Designing a minibinder for the cyclin-dependent kinases regulatory subunit

The site on this target, the cyclin-dependent kinases regulatory subunit from Dikarya, poses a mixed chemical problem. Its strands display tyrosines, histidines and aliphatic side chains, while the adjoining loops carry several acidic groups. A binder has to cover the nonpolar surface without stranding polar groups away from water.

Target sequence: MSRSDPPRLLTASERARLEEFIDQIHYSPRYADDEFEYRHVMLPKAMLKVIPRDYFNPETGTLRILKEEEWRGLGITQSLGWEMYEVHVPEPHILLFKREKDYQLKYAQRR

Starting binder, 84 residues: SELTPEQERYLRRLLRKIERRLKRLLRKLGFDVNSPRVRREIRKVLKVVEDFVRENPEEGFKMEIVVRIMVKYQFKRMVEKLRQ

The two are predicted to dock like this:
């Protein structure tokens, strides 16, 4: 699935199957280099068995790089600006996110 | 928040171990680990690890996994930068 395709949203049935895992998702503390801040999101391994097949890269068998709407639909909850950039292949339940350094300071706005 | 003396010793041992591993991997890829440019990039990766550990003084398996993955992908970025 190419980066330009619209997000593949979950059906109500697919979402319902994932709900038991949401509280088991683990979020690392953030860390930063001189350009970005980073976070790892660790899914329960059993969750991978119920994620729809078209969320996976058929060549590697790991999750593809998901769009924001797609990983939010899985139940991953984090503030704005995060982008998934890698899947840790040896342990493919670990998703890697990055965001522009100081994003919240630069783009915090009040309405 | 400050690290305990035991945590400071752990951090120093961890940083030395990572530095040796980074140098070994860089030598295998043909880089001069003594050049100022390569040394600067190594210091950047070590700083990322040190800052993370000082901000998250937890010990245990979860922290080791995060640091291991962090170093892997920071090294990948380092190599990409050095090859430019």
């Amino acid at each position: 699935m190419s980066r330009s395709d619209p997000p593949r949203l979950l059906t109500a049935s697919e979402r319902a199957r994932l709900e038991e895992f949401i509280d088991q998702i683990h979020y690392s503390p953030r860390y930063a280099d001189d350009e970005f801040e980073y976070r790892h999101v660790m899914l329960p391994k059993a969750m991978l068995k119920v994620i729809p097949r078209d969320y996976f890269n058929p060549e590697t068998g790991t999750l593809r790089i998901l769009k924001e709407e797609e990983w939010r639909g899985l139940g991953i909850t984090q503030s704005l600006g995060w982008e998934m950039y890698e899947v840790h292949v040896p342990e493919p339940h670990i998703l890697l996110f990055k965001r522009e350094k100081d994003y919240q300071l630069k783009y915090a706005q009040r309405r | 928040s400050e690290l305990t003396p035991e945590q400071e010793r752990y951090l120093r041992r961890l940083l030395r171990k990572i530095e040796r591993r980074l140098k070994r991997l860089l030598r295998k890829l043909g880089f001069d680990v003594n050049s100022p440019r390569v040394r600067r990039e190594i210091r950047k990766v070590l700083k990322v690890v040190e800052d993370f550990v000082r901000e998250n003084p937890e010990e245990g398996f979860k922290m080791e996994i995060v640091v291991r993955i962090m170093v892997k992908y920071q090294f990948k970025r380092m190599v990409e930068k050095l090859r430019q």

The binder initially lays helix 4 across the target's strands and helix 2 along the target loop from P29 to D34. All structures and binding effects here are computed rather than measured. Each round makes substitutions in the binder that is currently the running best and is compared against it.

Round 1. The substitution is I to Y at position 65 in helix 4, where isoleucine only grazes target I94. It is predicted to be harmless but no improvement, so the starting design stays. Tyrosine rests against target M42 and I94, an added contact that appears to be worth little.

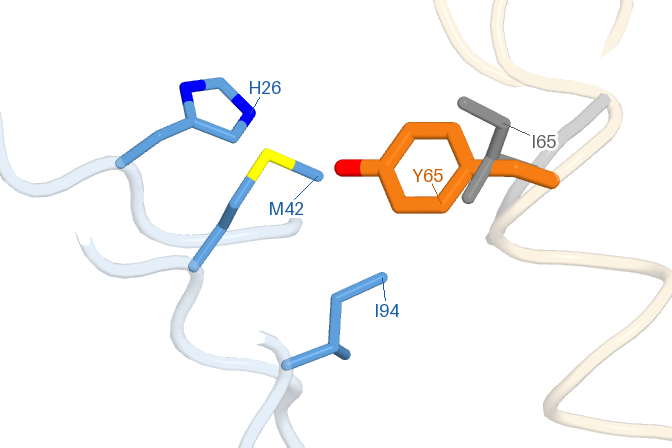
I to Y at position 65 near target H26, M42 and I94, with the old side chain gray, the new one orange and target residues blue. These views use one predicted model apiece and draw its polar contacts as dashes; the description keeps to bonds found in a majority of the models.

Round 2. Lysine in helix 4 lies against target H88 before the change of K to F at position 72. This is predicted to be helpful and becomes the running best. Phenylalanine keeps the same partner, and binder Q74 gains a hydrogen bond to target D33. An aromatic ring probably covers the histidine better than a flexible, charged chain does.

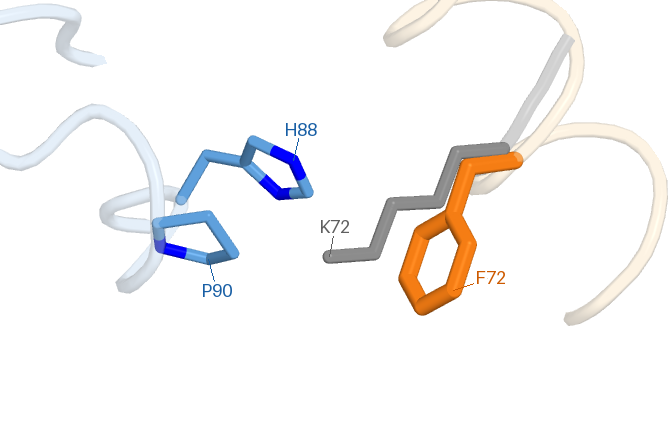
K to F at position 72, with target H88 and P90.

Round 3. K to R at position 81 replaces a helix 4 lysine that forms a salt bridge with target D34. The predicted effect is neutral, and lysine stays. Arginine finds no lasting partner, while binder R77 trades its salt bridge with target E35 for contact with target Y38. These exposed charge pairs may contribute little.

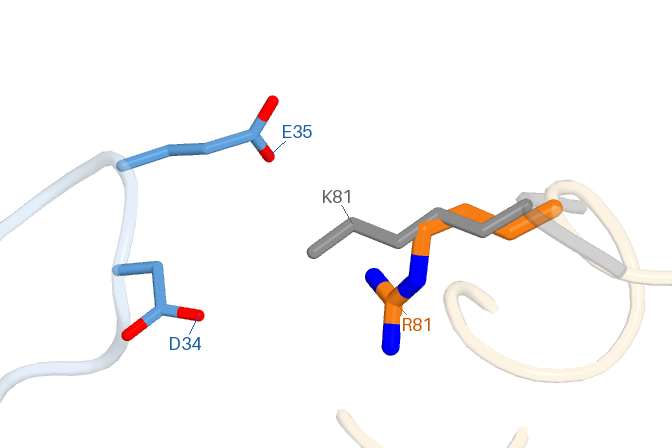
K to R at position 81, with target D34 and E35.

Round 4. This round combines N to E at position 56, M to F at 63, F to L at 72 and R to F at 77. On the target, the asparagine touches P29, the methionine S28 and P29, and the phenylalanine H88, while the arginine pairs with D33 and E35. The set is predicted to be harmful and is dropped. Binder E56 still meets target P29, but F63 shifts to target H26, L72 hardly reaches target H88, and F77 lies on target Y38 and Y85. Thinner histidine coverage or the lost salt bridges could be responsible.

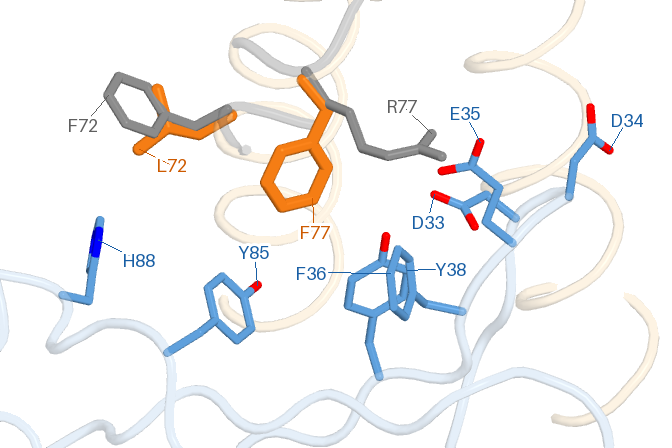
R to F at position 77 and F to L at 72, with target D33, E35, Y38, Y85 and H88.

Round 5. V to S at position 66 alters a helix 4 residue nestled against target S28 and H40. The prediction is that this is very harmful, so valine remains. Serine hydrogen-bonds to target H40, and binder F72 loses contact with target H88. The new bond apparently cannot replace valine's close nonpolar fit.

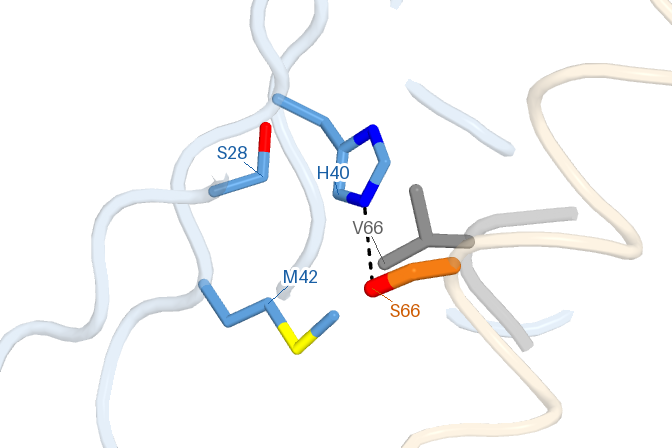
V to S at position 66, with target S28, H40 and M42.

Round 6. The substitutions are T to S at position 4, I to V at 69, Y to H at 73 and F to A at 75. Positions 4 and 75 have no stable target contact. In helix 4, the isoleucine touches target H40, H88, I94 and L96, and the tyrosine touches target E86, H88 and L96, hydrogen-bonding to H88. Together they are predicted to be helpful, and all four carry forward. Valine gives up only target L96, histidine preserves the tyrosine's contacts, and binder F72 reaches target P90. Smaller side chains may let the helix settle better, though no single substitution can be credited.

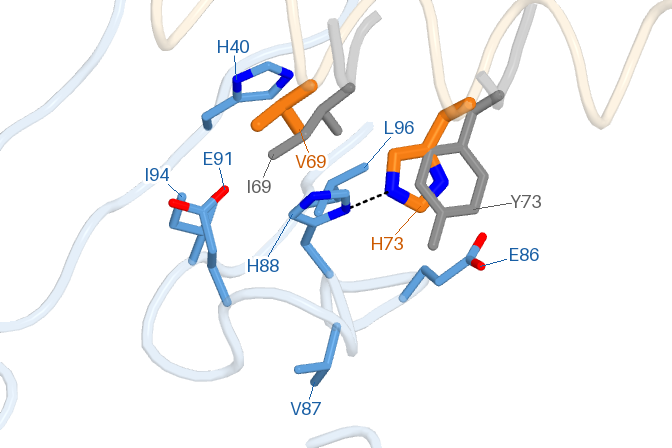
Y to H at position 73 and I to V at 69, with target H40, E86, H88, I94 and L96.

Round 7. Helix 4 receives V to H at position 66, H to I at 73, Q to R at 74 and R to L at 77. Beforehand, valine touches target S28, histidine and glutamine hydrogen-bond to target H88 and D33 respectively, and arginine engages target D33 and Y38. Predicted to be strongly harmful, the combination is discarded. Binder H66 spreads over target S28, P29, H40 and M42, and R74 pairs with target D33, but I73 retains only target L96 and L77 has no steady partner. Helix 2 also loses contacts with target A32, D33 and D34, suggesting that the binder shifts in the site.

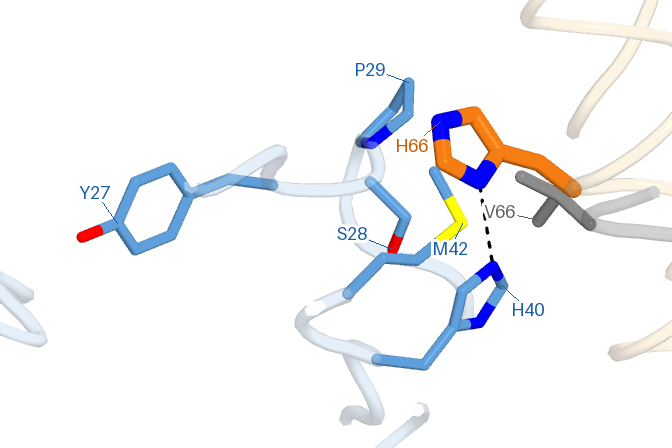
V to H at position 66, with target S28, P29, H40 and M42.

Round 8. G to E at position 60 affects a helix 3 residue with no regular target contact. It is predicted to be harmless, without benefit, and is not kept. Glutamate likewise engages nothing on the target, which probably explains the indifference.

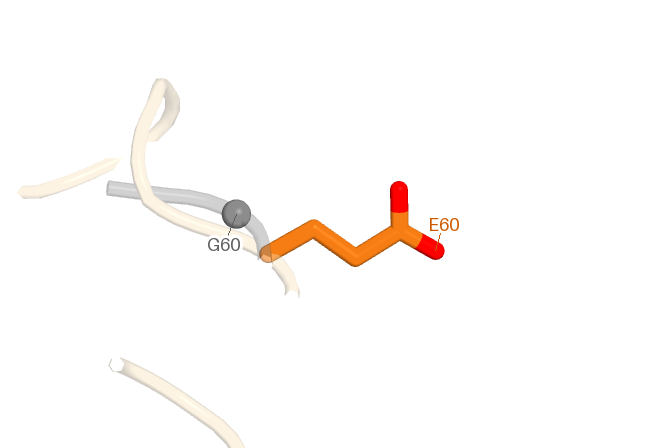
G to E at position 60, with no target residue close enough to draw.

Round 9. Here the binder takes V to L at position 48, F to R at 52, V to A at 66 and V to S at 69. The first two original residues cover target P29, Y31, A32 and D33, and the other two cover target S28, H40, H88 and I94. The result is predicted to be severely harmful, and the running best stands. No reliable bound arrangement emerges, so new contacts cannot be assigned. Losing nonpolar surface from both helices is a plausible cause.

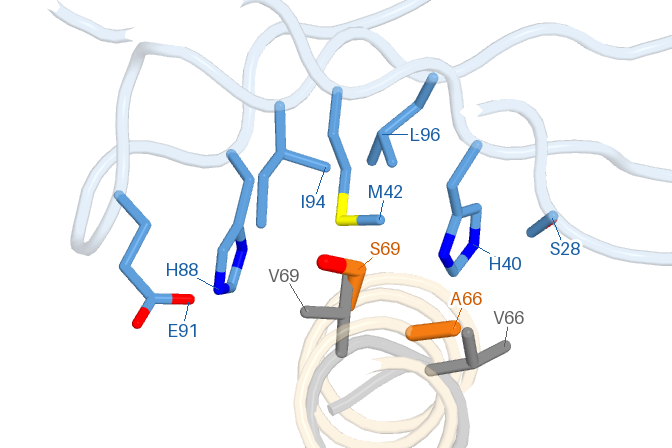
V to S at position 69 and V to A at 66, with target S28, H40, H88 and I94.

Round 10. K to H at position 44 comes with V to A at 48, V to R at 69 and H to F at 73. The lysine pairs with target D34, V48 lies along target Y31 to D33, V69 sits among target H40, H88 and I94, and the histidine hydrogen-bonds to target H88. This set is predicted to be very harmful and is rejected. The binder's placement becomes too uncertain to read contacts from. Forcing a long, charged arginine into valine's space may be part of the trouble.

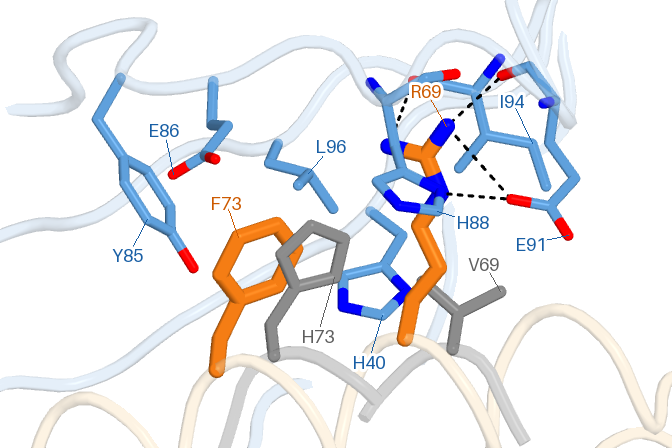
V to R at position 69 and H to F at 73, with target H40, E86, H88, I94 and L96.

Round 11. In helix 1, P to E at position 5 replaces a proline without a steady target partner. The change is predicted to be neutral, leaving the running best as it is. Glutamate also stays out of the interface, presumably why it matters so little.

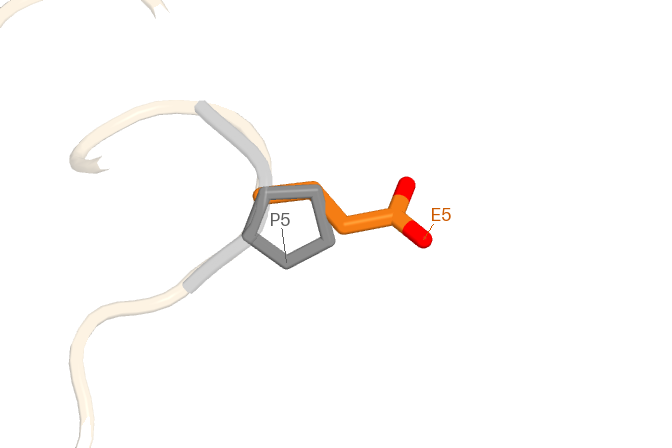
P to E at position 5, with no target residue near enough to show.

Round 12. The substitutions are V to M at position 48, F to W at 72, H to Y at 73 and K to M at 81. The valine contacts target Y31, A32 and D33, both rings meet target H88, and the lysine pairs with target D34 and E35. The group is predicted to be harmful, and none is kept. The larger rings preserve their predecessors' contacts, but M48 misses target A32 and M81 has no partner. Binder K44 and Q74 also lose their links to target D34 and D33, so a looser hold on the acidic loop may be the cost.

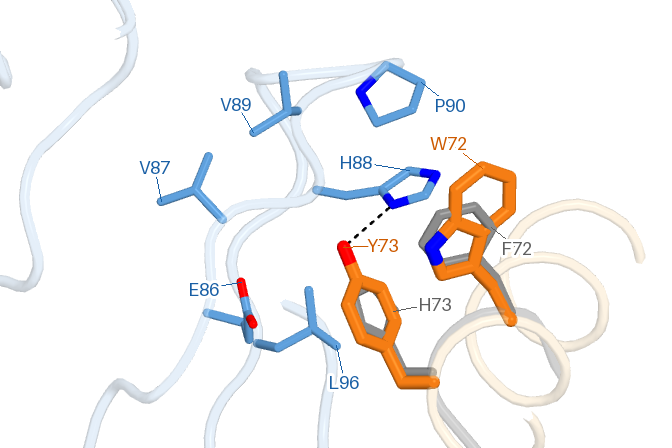
H to Y at position 73 and F to W at 72, with target E86, H88, P90 and L96.

Round 13. This round makes D to N at position 51, V to F at 53, P to G at 57 and R to L at 77. Only the arginine has steady target contacts: a salt bridge to D33, plus packing and a hydrogen bond with Y38. The combination is predicted to be helpful and becomes the running best. Leucine rests on target Y38, while the other three remain outside the interface. Binder M63 gains target P29, Q74 moves from target D33 to Y31, and F52 leaves that tyrosine. Nonpolar contact may suffice at position 77, but the gain could equally come from changes within the binder's fold.

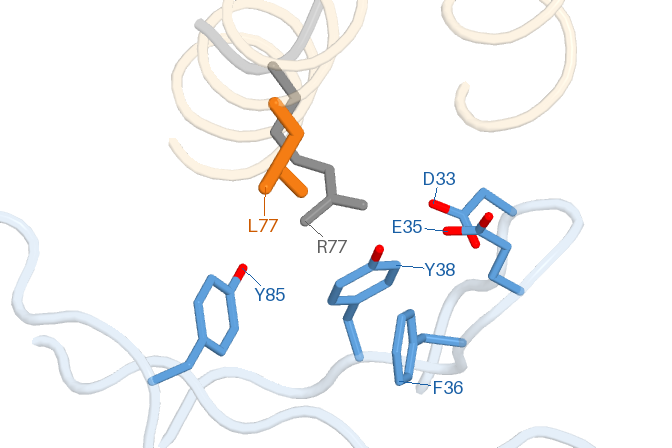
R to L at position 77, with target D33, E35 and Y38.

Round 14. Helix 4 takes R to M at position 68, F to L at 72, Q to F at 74 and L to I at 77. The arginine forms a salt bridge with target E91, and the others touch target H88, Y31 and Y38 respectively. The predicted effect is strongly harmful, so the set is dropped. Binder F74 covers target Y31, D33 and Y38, and L72 still meets target H88, but M68 and I77 only brush their partners. Binder V48 loses target Y31 and A32. The missing salt bridge and crowding at position 74 are both possible causes.

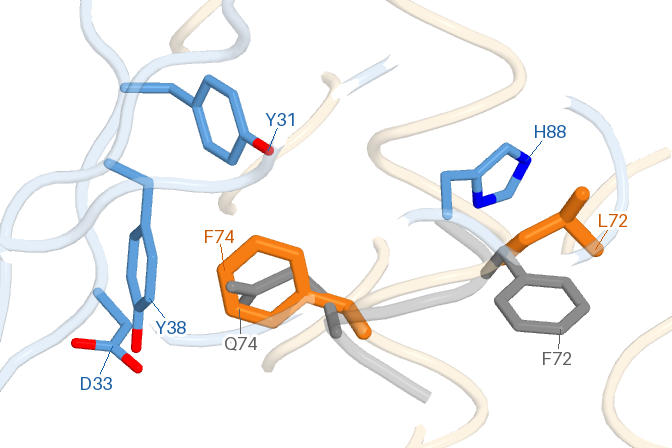
Q to F at position 74 and F to L at 72, with target Y31, D33, Y38 and H88.

Round 15. V to H at position 66 now comes alone, replacing the valine beside target S28. It is predicted to be harmful, and valine stays. Histidine touches target H26, S28, H40 and M42 and hydrogen-bonds to both histidines, so the contacts alone do not explain the result. As with serine, burying a polar group here may cost more than its bonds repay.

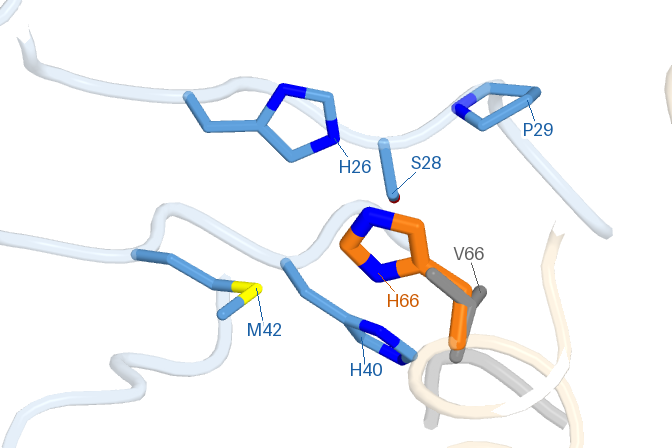
V to H at position 66, with target H26, S28, H40 and M42.

Round 16. Glutamine leans on target Y31 before the substitution of Q to R at position 74. This is predicted to be harmful and is not carried forward. Arginine pairs with target D33 and lies against target Y38, while binder L77 loses that tyrosine and V48 loses target A32. The longer side chain seems to gain its contacts at its neighbours' expense.

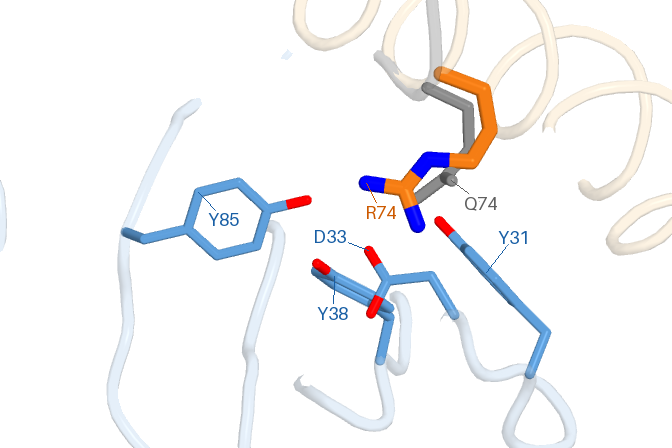
Q to R at position 74, with target Y31, D33 and Y38.

Round 17. V to I at position 48 accompanies F to N at 52, I to F at 65 and R to K at 68. Originally the valine spans target Y31 to D33, the phenylalanine covers target P29, the isoleucine skims target I94, and the arginine pairs with target E91. The set is predicted to be very harmful and is discarded. Binder F65 contacts target M42 and I94, but I48 misses target A32, N52 moves to target Y31, and K68 holds no partner. Binder M63 also leaves target P29. Reduced cover of that proline and the lost salt bridge may both contribute.

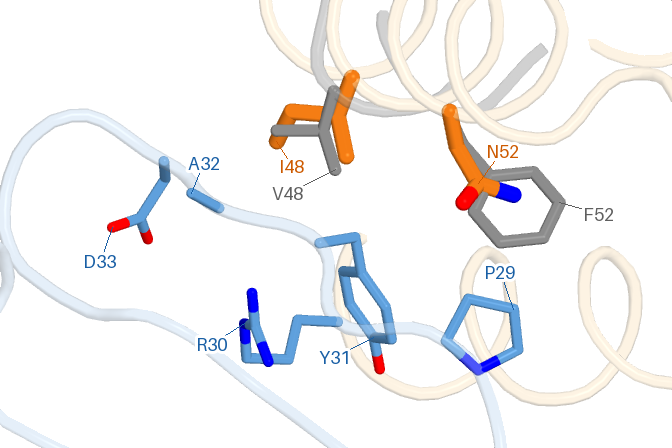
V to I at position 48 and F to N at 52, with target P29, Y31, A32 and D33.

The overall best design carries the substitutions from rounds 2, 6 and 13. It is predicted to bind far better than the start, and its interface is modelled with confidence.

Final sequence: SELSPEQERYLRRLLRKIERRLKRLLRKLGFDVNSPRVRREIRKVLKVVENFFRENGEEGFKMEIVVRVMVFHQAKLMVEKLRQ

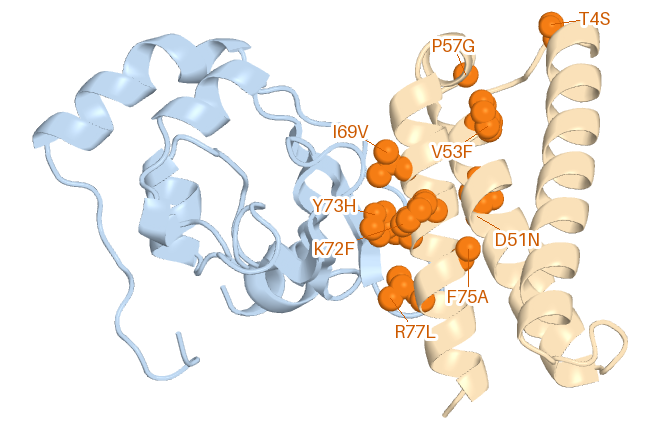
The whole final complex, with the target pale blue, the binder pale orange and side chains that differ from the start as orange spheres.

The predictions favor a binder whose helix 4 fits closely around target H40, H88 and I94. The clearest evidence, from single substitutions, supports compact, nonpolar valine at position 66, phenylalanine at 72 against target H88, and glutamine over arginine at 74 beside target Y31. Grouped substitutions more tentatively support a small aliphatic residue at 69, a hydrogen-bonding histidine at 73, leucine at 77 on target Y38, and arginine at 68 opposite target E91. On helix 2, they favor keeping valine at 48 along target Y31 to D33 and phenylalanine at 52 over target P29.

The predictions disfavor polar side chains at position 66, extra bulk at 74, and stripping several nonpolar contacts at once. An added hydrogen bond or salt bridge is not expected to help when it disturbs the packing around it.